# A minibinder at the surface of an XRE family regulator

Our starting design is a helical minibinder of 94 residues. It sits against its target, an XRE family transcriptional regulator from Pseudomonadota, mainly through its second and third helices, with helices 4 and 5 reaching in as well. Every structure and outcome we discuss comes from computational prediction, and none has been measured.

The target sequence is: MSPVSELQQCPQGNPSARSLLAKNLIRLRKGKKWSQEDLALECGLHRTFVAHVERQARNISIDNIERLATAFGVPVHVLLTPQGNRTVTS

The starting binder is: SNAEAEKIARELFKELKKYLPEITEKHFKAAFAEMLSYKAFVEKQLGEPPDASDYASAMLSFFKNNGIGDPDVLLSDEVFEEMKKRAEELMAQQ

Folding the sequences together gives this model.
Amino acid sequence: MSPVSELQQCPQGNPSARSLLAKNLIRLRKGKKWSQEDLALECGLHRTFVAHVERQARNISIDNIERLATAFGVPVHVLLTPQGNRTVTS
Amino acid sequence: SNAEAEKIARELFKELKKYLPEITEKHFKAAFAEMLSYKAFVEKQLGEPPDASDYASAMLSFFKNNGIGDPDVLLSDEVFEEMKKRAEELMAQQ
């Protein structure tokens, strides 16, 4: 009979998906020297929608996340992966 | 409707002008045109009616994208939430 490890109770605030997406969009977009309008044109999205997602104030479909990832030439998971190591400790 | 969107845009512009007294009617006309473009995108491509956050974001992003006004105001969560709340109040009226 295998023991089931009790779940650790660590009420730690993780970055929200909206926060991770917004930070990665800003970082990748600025790395390409793209305006929000440039990214929107590349993805077939509206520049206001891009701005709204970067403000963390809009849900976004998986399909639209994939459009964004494709525009940057990265896998979808990169848009949801924390960048920068100062805020994460193990 | 576009008439309802204009009513919301006018109130949001009035609210934003409290923080950015330098913005003008010419700026409003351009911001409203952008808001209508975004409203069409939300309706046609996302298949949803615009919500209060869509209207607030459209107003603020126009000014941010055009370099008009203090970026600290335009990126402020407090200003965004106040504008969103005002749009919610208007949209709750029939």

On binder helix 2, Tyr38, Phe41 and Leu46 cover a patch around target His46 and Phe49. Helix 3 faces target His52, and binder Phe80 rests against target Arg55 and Ala57. Acidic binder side chains pair with target Arg47 and Arg58. We compare each design with the best one so far, which we call the baseline.

## D54I and L75Q

We begin with binder Asp54, on helix 3, which forms a salt bridge with target Arg58, and Leu75, on helix 4, which grazes target Arg55. Changing them to isoleucine and glutamine gives a predicted gain, and both mutations enter the baseline.

Ile54 gives up the salt bridge and lies against target His52, while binder Tyr38 gains contact with that histidine and a hydrogen bond to target Arg58. Gln75 stays peripheral. Better packing around His52 may be responsible, but we cannot credit either mutation alone.

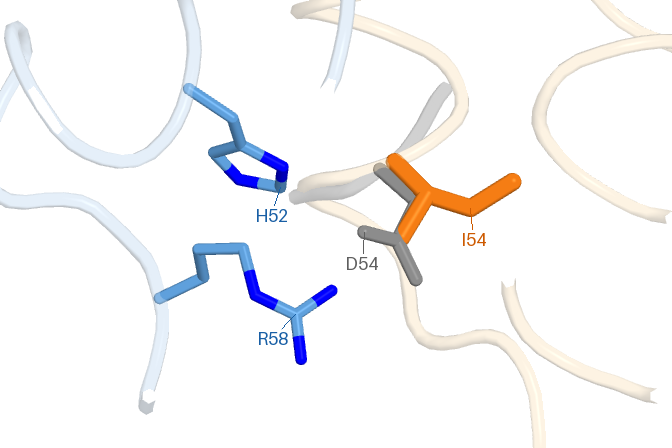
D54I beside target His52 and Arg58, with the old side chain in gray, the new one in orange and target residues in blue. Dashes in these pictures mark polar contacts in a single prediction; the text follows the consensus of the predictions, so the two can differ.

## D51I

Binder Asp51, in the loop before helix 3, has no lasting contact with the target. With isoleucine here, predicted binding is greatly reduced, so we keep the aspartate.

The binder can no longer be placed reliably on the target. Interface contacts do not explain this, though an aspartate at such a position may stabilize the start of a helix.

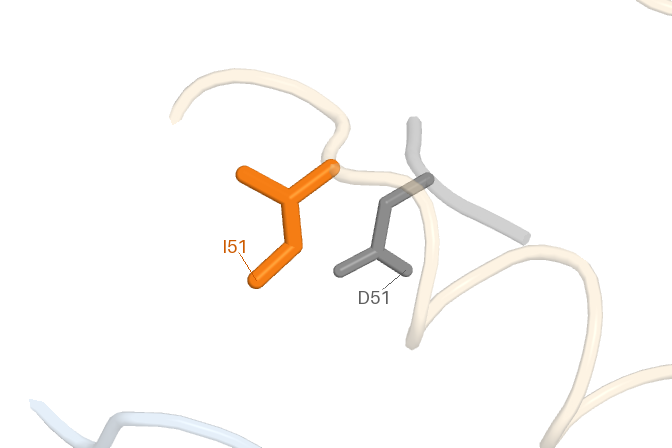
D51I, with no target residue near enough to be drawn.

## E48Y

In the same loop, binder Glu48 makes a salt bridge with target Arg58. Substituting tyrosine is predicted to be strongly deleterious, and the baseline stands.

No dependable binding arrangement emerges. Tyrosine is bulky and neutral, so the missing charge pair is a likely cause.

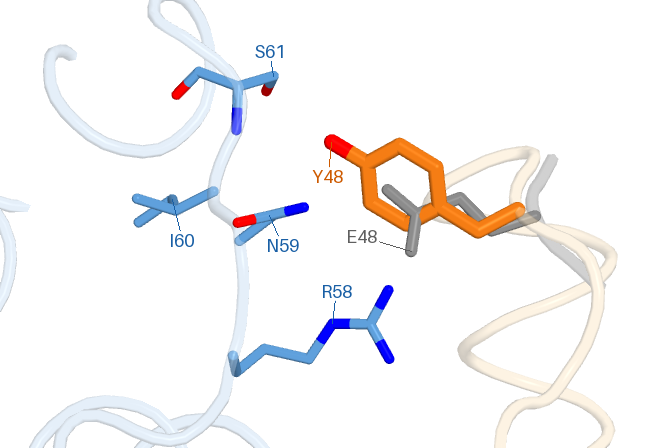
E48Y with target Arg58, Asn59, Ile60 and Ser61.

## Y38L

Now we turn to helix 2. Binder Tyr38 nestles among target His46, Thr48, Phe49 and His52, and hydrogen bonds to His52 and Arg58. Leucine in its place brings a large predicted loss, so Tyr38 stays.

The modelled complex becomes uncertain. Presumably leucine, shorter and wholly nonpolar, can replace neither the ring's broad surface nor the hydrogen bonds.

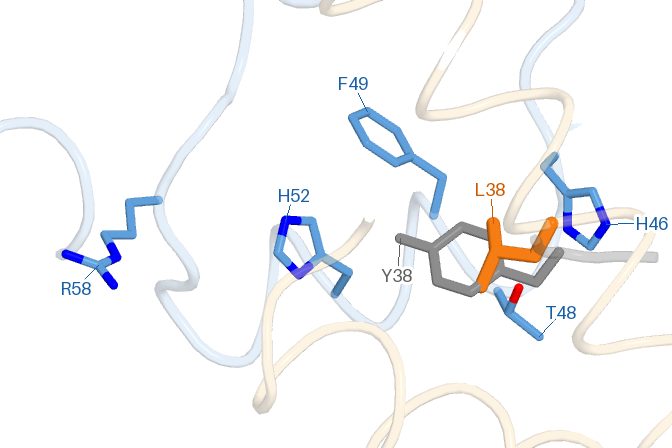
Y38L among target His46, Thr48, Phe49, His52 and Arg58.

## V42Q and D77Y

Binder Val42, on helix 2, only brushes target Arg58, while Asp77, on helix 5, forms a salt bridge with target Arg55. When they become glutamine and tyrosine, predicted binding is sharply reduced, and we carry neither forward.

This design finds no clear position on the target. Removing the charge opposite Arg55 could account for that, as could a polar residue among the hydrophobic side chains of helix 2.

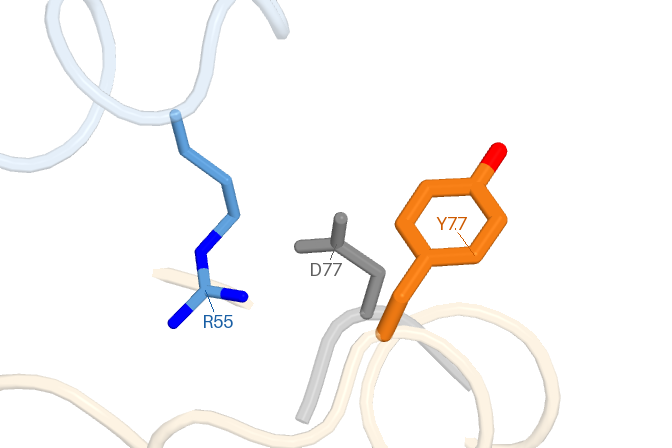
D77Y near target Arg55, with the variant laid onto the earlier design's pose.

## Y38F

Back at binder Tyr38, phenylalanine keeps the ring and removes the hydroxyl, the group able to hydrogen bond with target His52 and Arg58. The result is a large predicted loss, and we retain tyrosine.

Phe38 still touches target His46, Thr48, Phe49 and His52, with a backbone hydrogen bond to His46, but the bonds to His52 and Arg58 are gone. Binder Ser53 also loses its bond to His52. New contacts appear, from binder Asp51, Ser57 and Leu60 to target Arg58, His52 and Arg55 respectively, without making up the difference. Together with Y38L, this suggests that the hydroxyl matters and hydrophobic packing alone is insufficient.

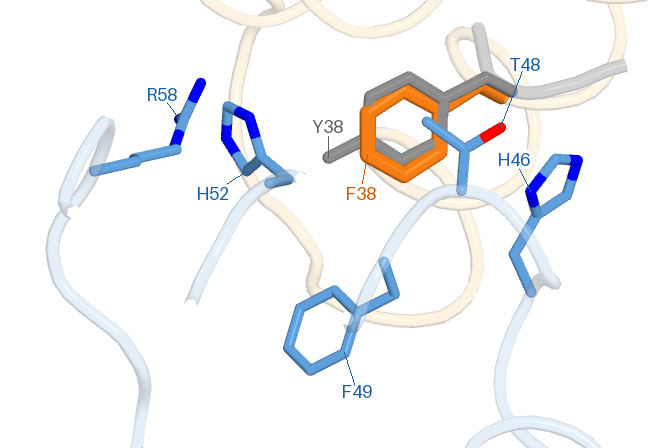
Y38F surrounded by target His46, Thr48, Phe49, His52 and Arg58.

## F41Y and N65L

Binder Phe41, on helix 2, sits against target Leu45, His46 and Phe49, and Asn65, on helix 3, just reaches target Arg47. Replacing them with tyrosine and leucine is predicted to be highly deleterious, so both are set aside.

Leu65 does settle against Arg47, but Tyr41 keeps only His46 and Phe49. A hydroxyl may fit poorly beside the nonpolar Leu45, although this design cannot separate the two mutations.

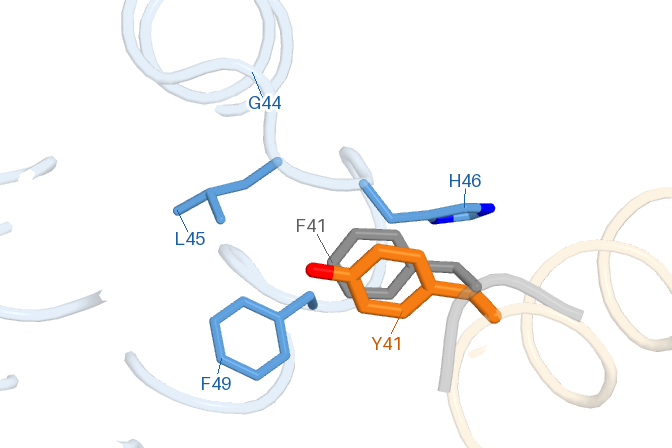
F41Y facing target Gly44, Leu45, His46 and Phe49.

## S57E

Binder Ser57 is a small residue on helix 3 that touches target His52. Here it becomes glutamate. Predicted binding is greatly improved, and S57E joins the baseline.

Glu57 extends along target Thr48, Ala51, His52 and Arg55, ending in a salt bridge with that arginine. Elsewhere, binder Lys64 gains a hydrogen bond to target Gln36, and binder Ser53 loses one to the backbone of target Ala57. Glutamate probably suits this site because its length covers surface that serine cannot reach while bringing a negative charge to a positive one.

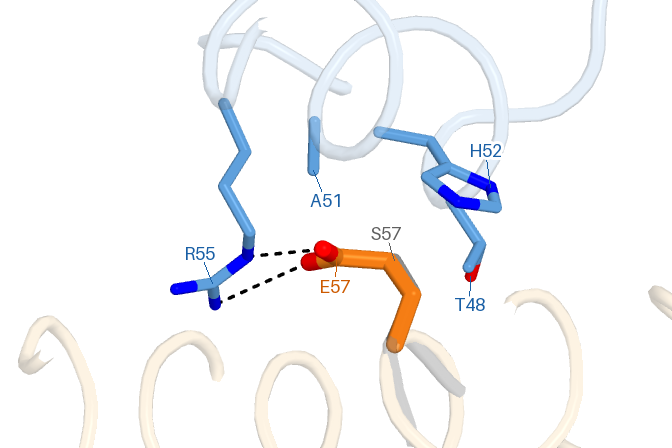
S57E alongside target Thr48, Ala51, His52 and Arg55.

## Q45R and S53R

Binder Gln45, on helix 2, hydrogen bonds to the backbone of target Gly44, and Ser53, on helix 3, to target His52. Making both arginine produces a large predicted loss, and neither is kept.

We get no trustworthy placement of the binder. Long, positive side chains may be crowded or repelled by this arginine-rich surface, but either mutation could be responsible.

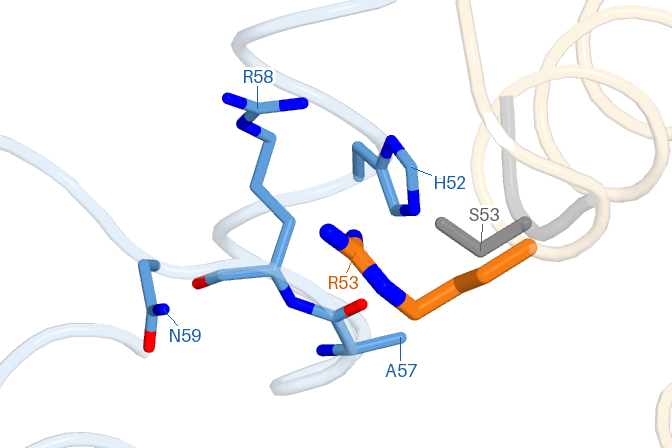
S53R with target His52, Ala57, Arg58 and Asn59, overlaid on the earlier design's pose.

## S61D

Further along helix 3, binder Ser61 lightly contacts target Thr48 and Ala51. Aspartate here is predicted to be strongly deleterious, leaving the baseline as it is.

The binding geometry is unresolved. One plausible reading is that a carboxylate becomes partly buried against uncharged residues. Even on a positive surface, an acid generally needs a partner within reach.

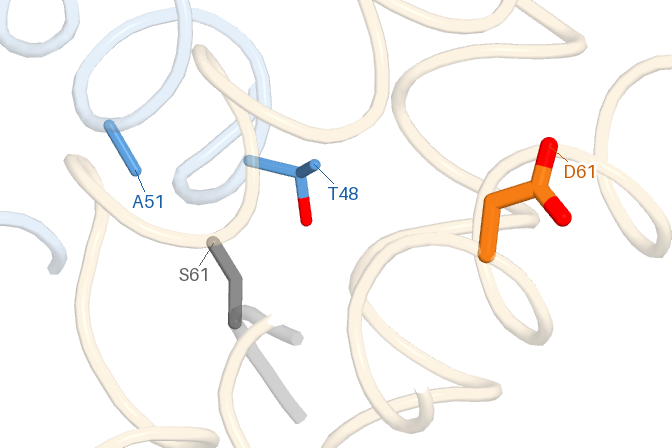
S61D near target Thr48 and Ala51, shown in the earlier design's pose.

## L46E

Binder Leu46, at the end of helix 2, leans on target Phe49. With glutamate there, predicted binding is much reduced, and leucine remains.

Glu46 still meets Phe49 and adds a hydrogen bond to target Asn64. However, binder Gln45 loses its bond to target Gly44, and binder Glu57 loses its packing against target Arg55. A charge beside the aromatic ring may unsettle the wider fit.

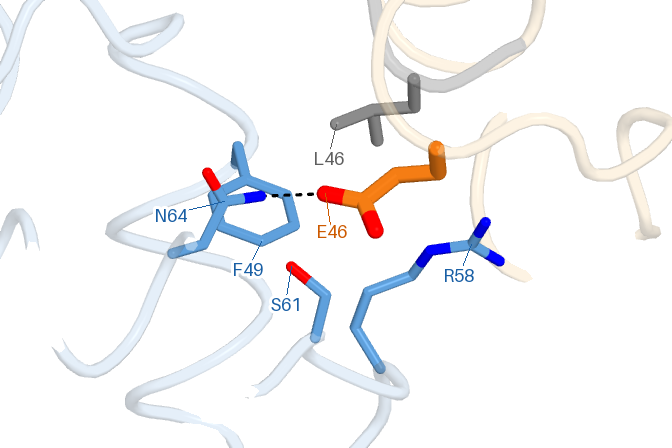
L46E with target Phe49, Arg58, Ser61 and Asn64.

## E57S and A58F

This design returns binder Glu57, which stretches from target Thr48 to Arg55, to serine. Its helix 3 neighbour Ala58, which scarcely reaches Thr48, becomes phenylalanine. We see a large predicted loss and adopt neither.

The partners have no well-defined arrangement. Undoing S57E probably contributes, and the added ring may crowd the interface, though its own effect is not isolated.

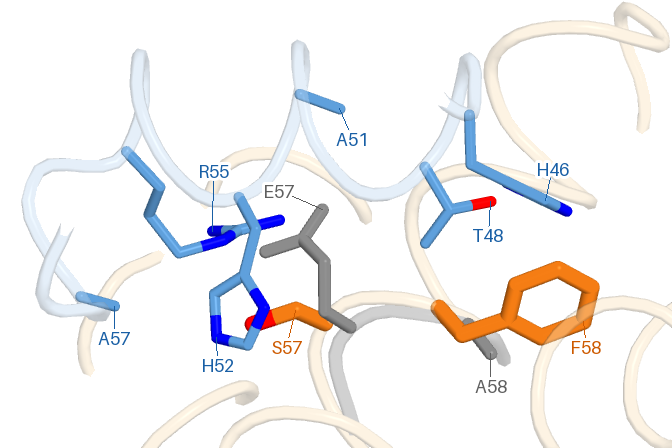
E57S and A58F on the earlier design's pose, with target His46, Thr48, Ala51, His52, Arg55 and Ala57.

## S53F

Next, binder Ser53, the helix 3 residue that hydrogen bonds to target His52, becomes phenylalanine. This mutation is predicted to be severely deleterious, so serine stays.

The ring contacts target His52 and Ala57, but the hydrogen bond disappears. Binder Ile54 also loses contact with His52, and binder Asp77 loses its salt bridge to target Arg55. The position seems to suit a small polar residue, consistent with the design containing S53R.

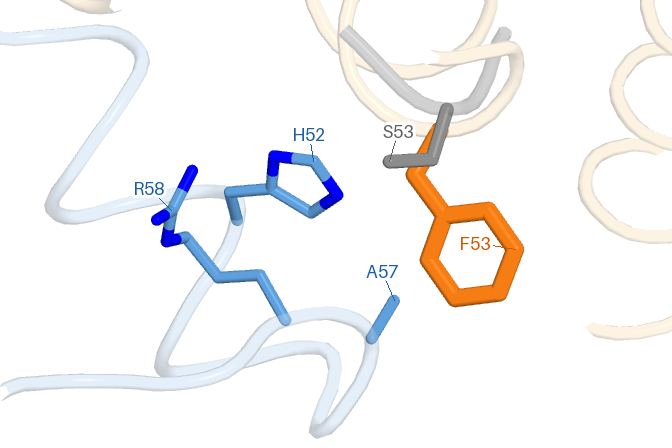
S53F next to target His52, Ala57 and Arg58.

## F41L

Binder Phe41, lying against target Leu45, His46 and Phe49, now changes on its own to leucine. Predicted binding is greatly reduced, and we keep phenylalanine.

The prediction does not settle on a convincing complex. Since leucine is also hydrophobic, the size and flat shape of the ring probably matter.

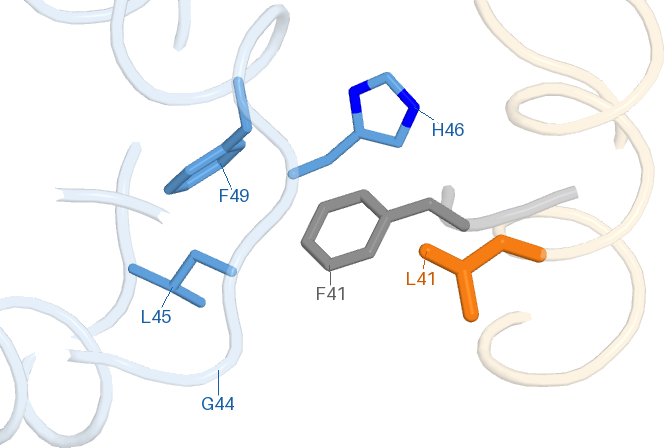
F41L superimposed on the earlier design's pose, with target Gly44, Leu45, His46 and Phe49.

## E34D

Binder Glu34, on helix 2, makes a salt bridge with target Arg47 and a hydrogen bond with target Thr48. Aspartate offers the same charge on a shorter side chain. The mutation is predicted to be beneficial and becomes part of the baseline.

Asp34 keeps the salt bridge and drops the bond to Thr48. Binder Ser61 now hydrogen bonds to Arg47, including through backbone, and binder Asn65 rests against it, while binder Lys64 loses its bond to target Gln36. The shorter acid may hold the arginine where helix 3 can also engage it.

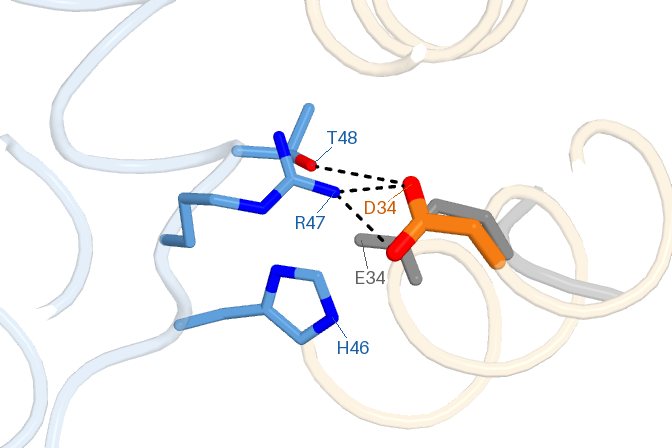
E34D beside target His46, Arg47 and Thr48.

## E48A

We return to binder Glu48, the loop partner of target Arg58, and substitute alanine. A large predicted loss follows, so glutamate is retained.

The binder's position is again uncertain. With both small alanine and bulky tyrosine disfavored, the lost salt bridge is a likelier explanation than size.

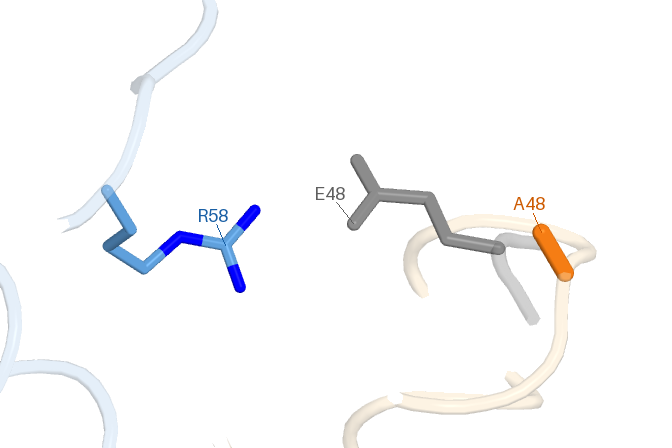
E48A opposite target Arg58, placed on the earlier design's pose.

## D54I, L75Q, S57E and E34D together

The best design overall carries these four mutations. Its predicted binding is greatly improved over the start, and its interface is modelled with confidence.

Its sequence is: SNAEAEKIARELFKELKKYLPEITEKHFKAAFADMLSYKAFVEKQLGEPPDASIYAEAMLSFFKNNGIGDPDVLQSDEVFEEMKKRAEELMAQQ

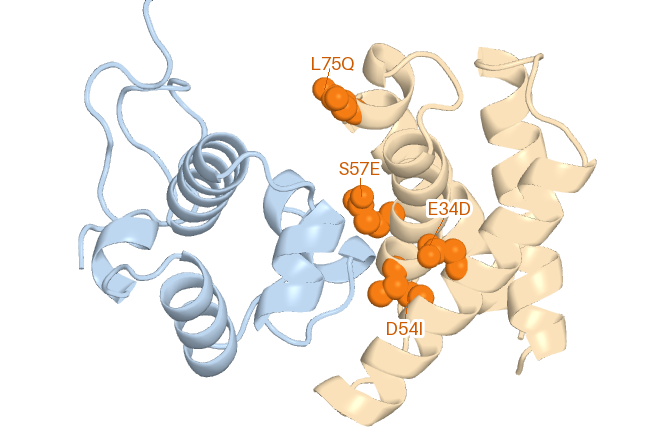
The whole final complex, with the target in pale blue, the binder in pale orange and side chains that differ from the start as orange spheres.

So what does this target want from a binder? The predictions favor an aromatic centre on helix 2, against target His46 and Phe49: tyrosine at 38, with its hydroxyl reaching target His52, and phenylalanine at 41, flanked by nonpolar Leu46. On helix 3, they favor small, neutral serines at 53 and 61. They also accommodate Ile54 against target His52, though that mutation is only tested alongside L75Q.

Around this centre, they favor acids of suitable reach for the target's arginines: a short Asp34 for Arg47, Glu48 for Arg58, and a long Glu57, probably supported by Asp77, for Arg55. They argue against removing those charges, replacing the aromatic rings with leucine, adding bulk at binder position 53, putting acids at 46 or 61, or exchanging the loop's Asp51 for isoleucine, even though it makes no regular contact with the target.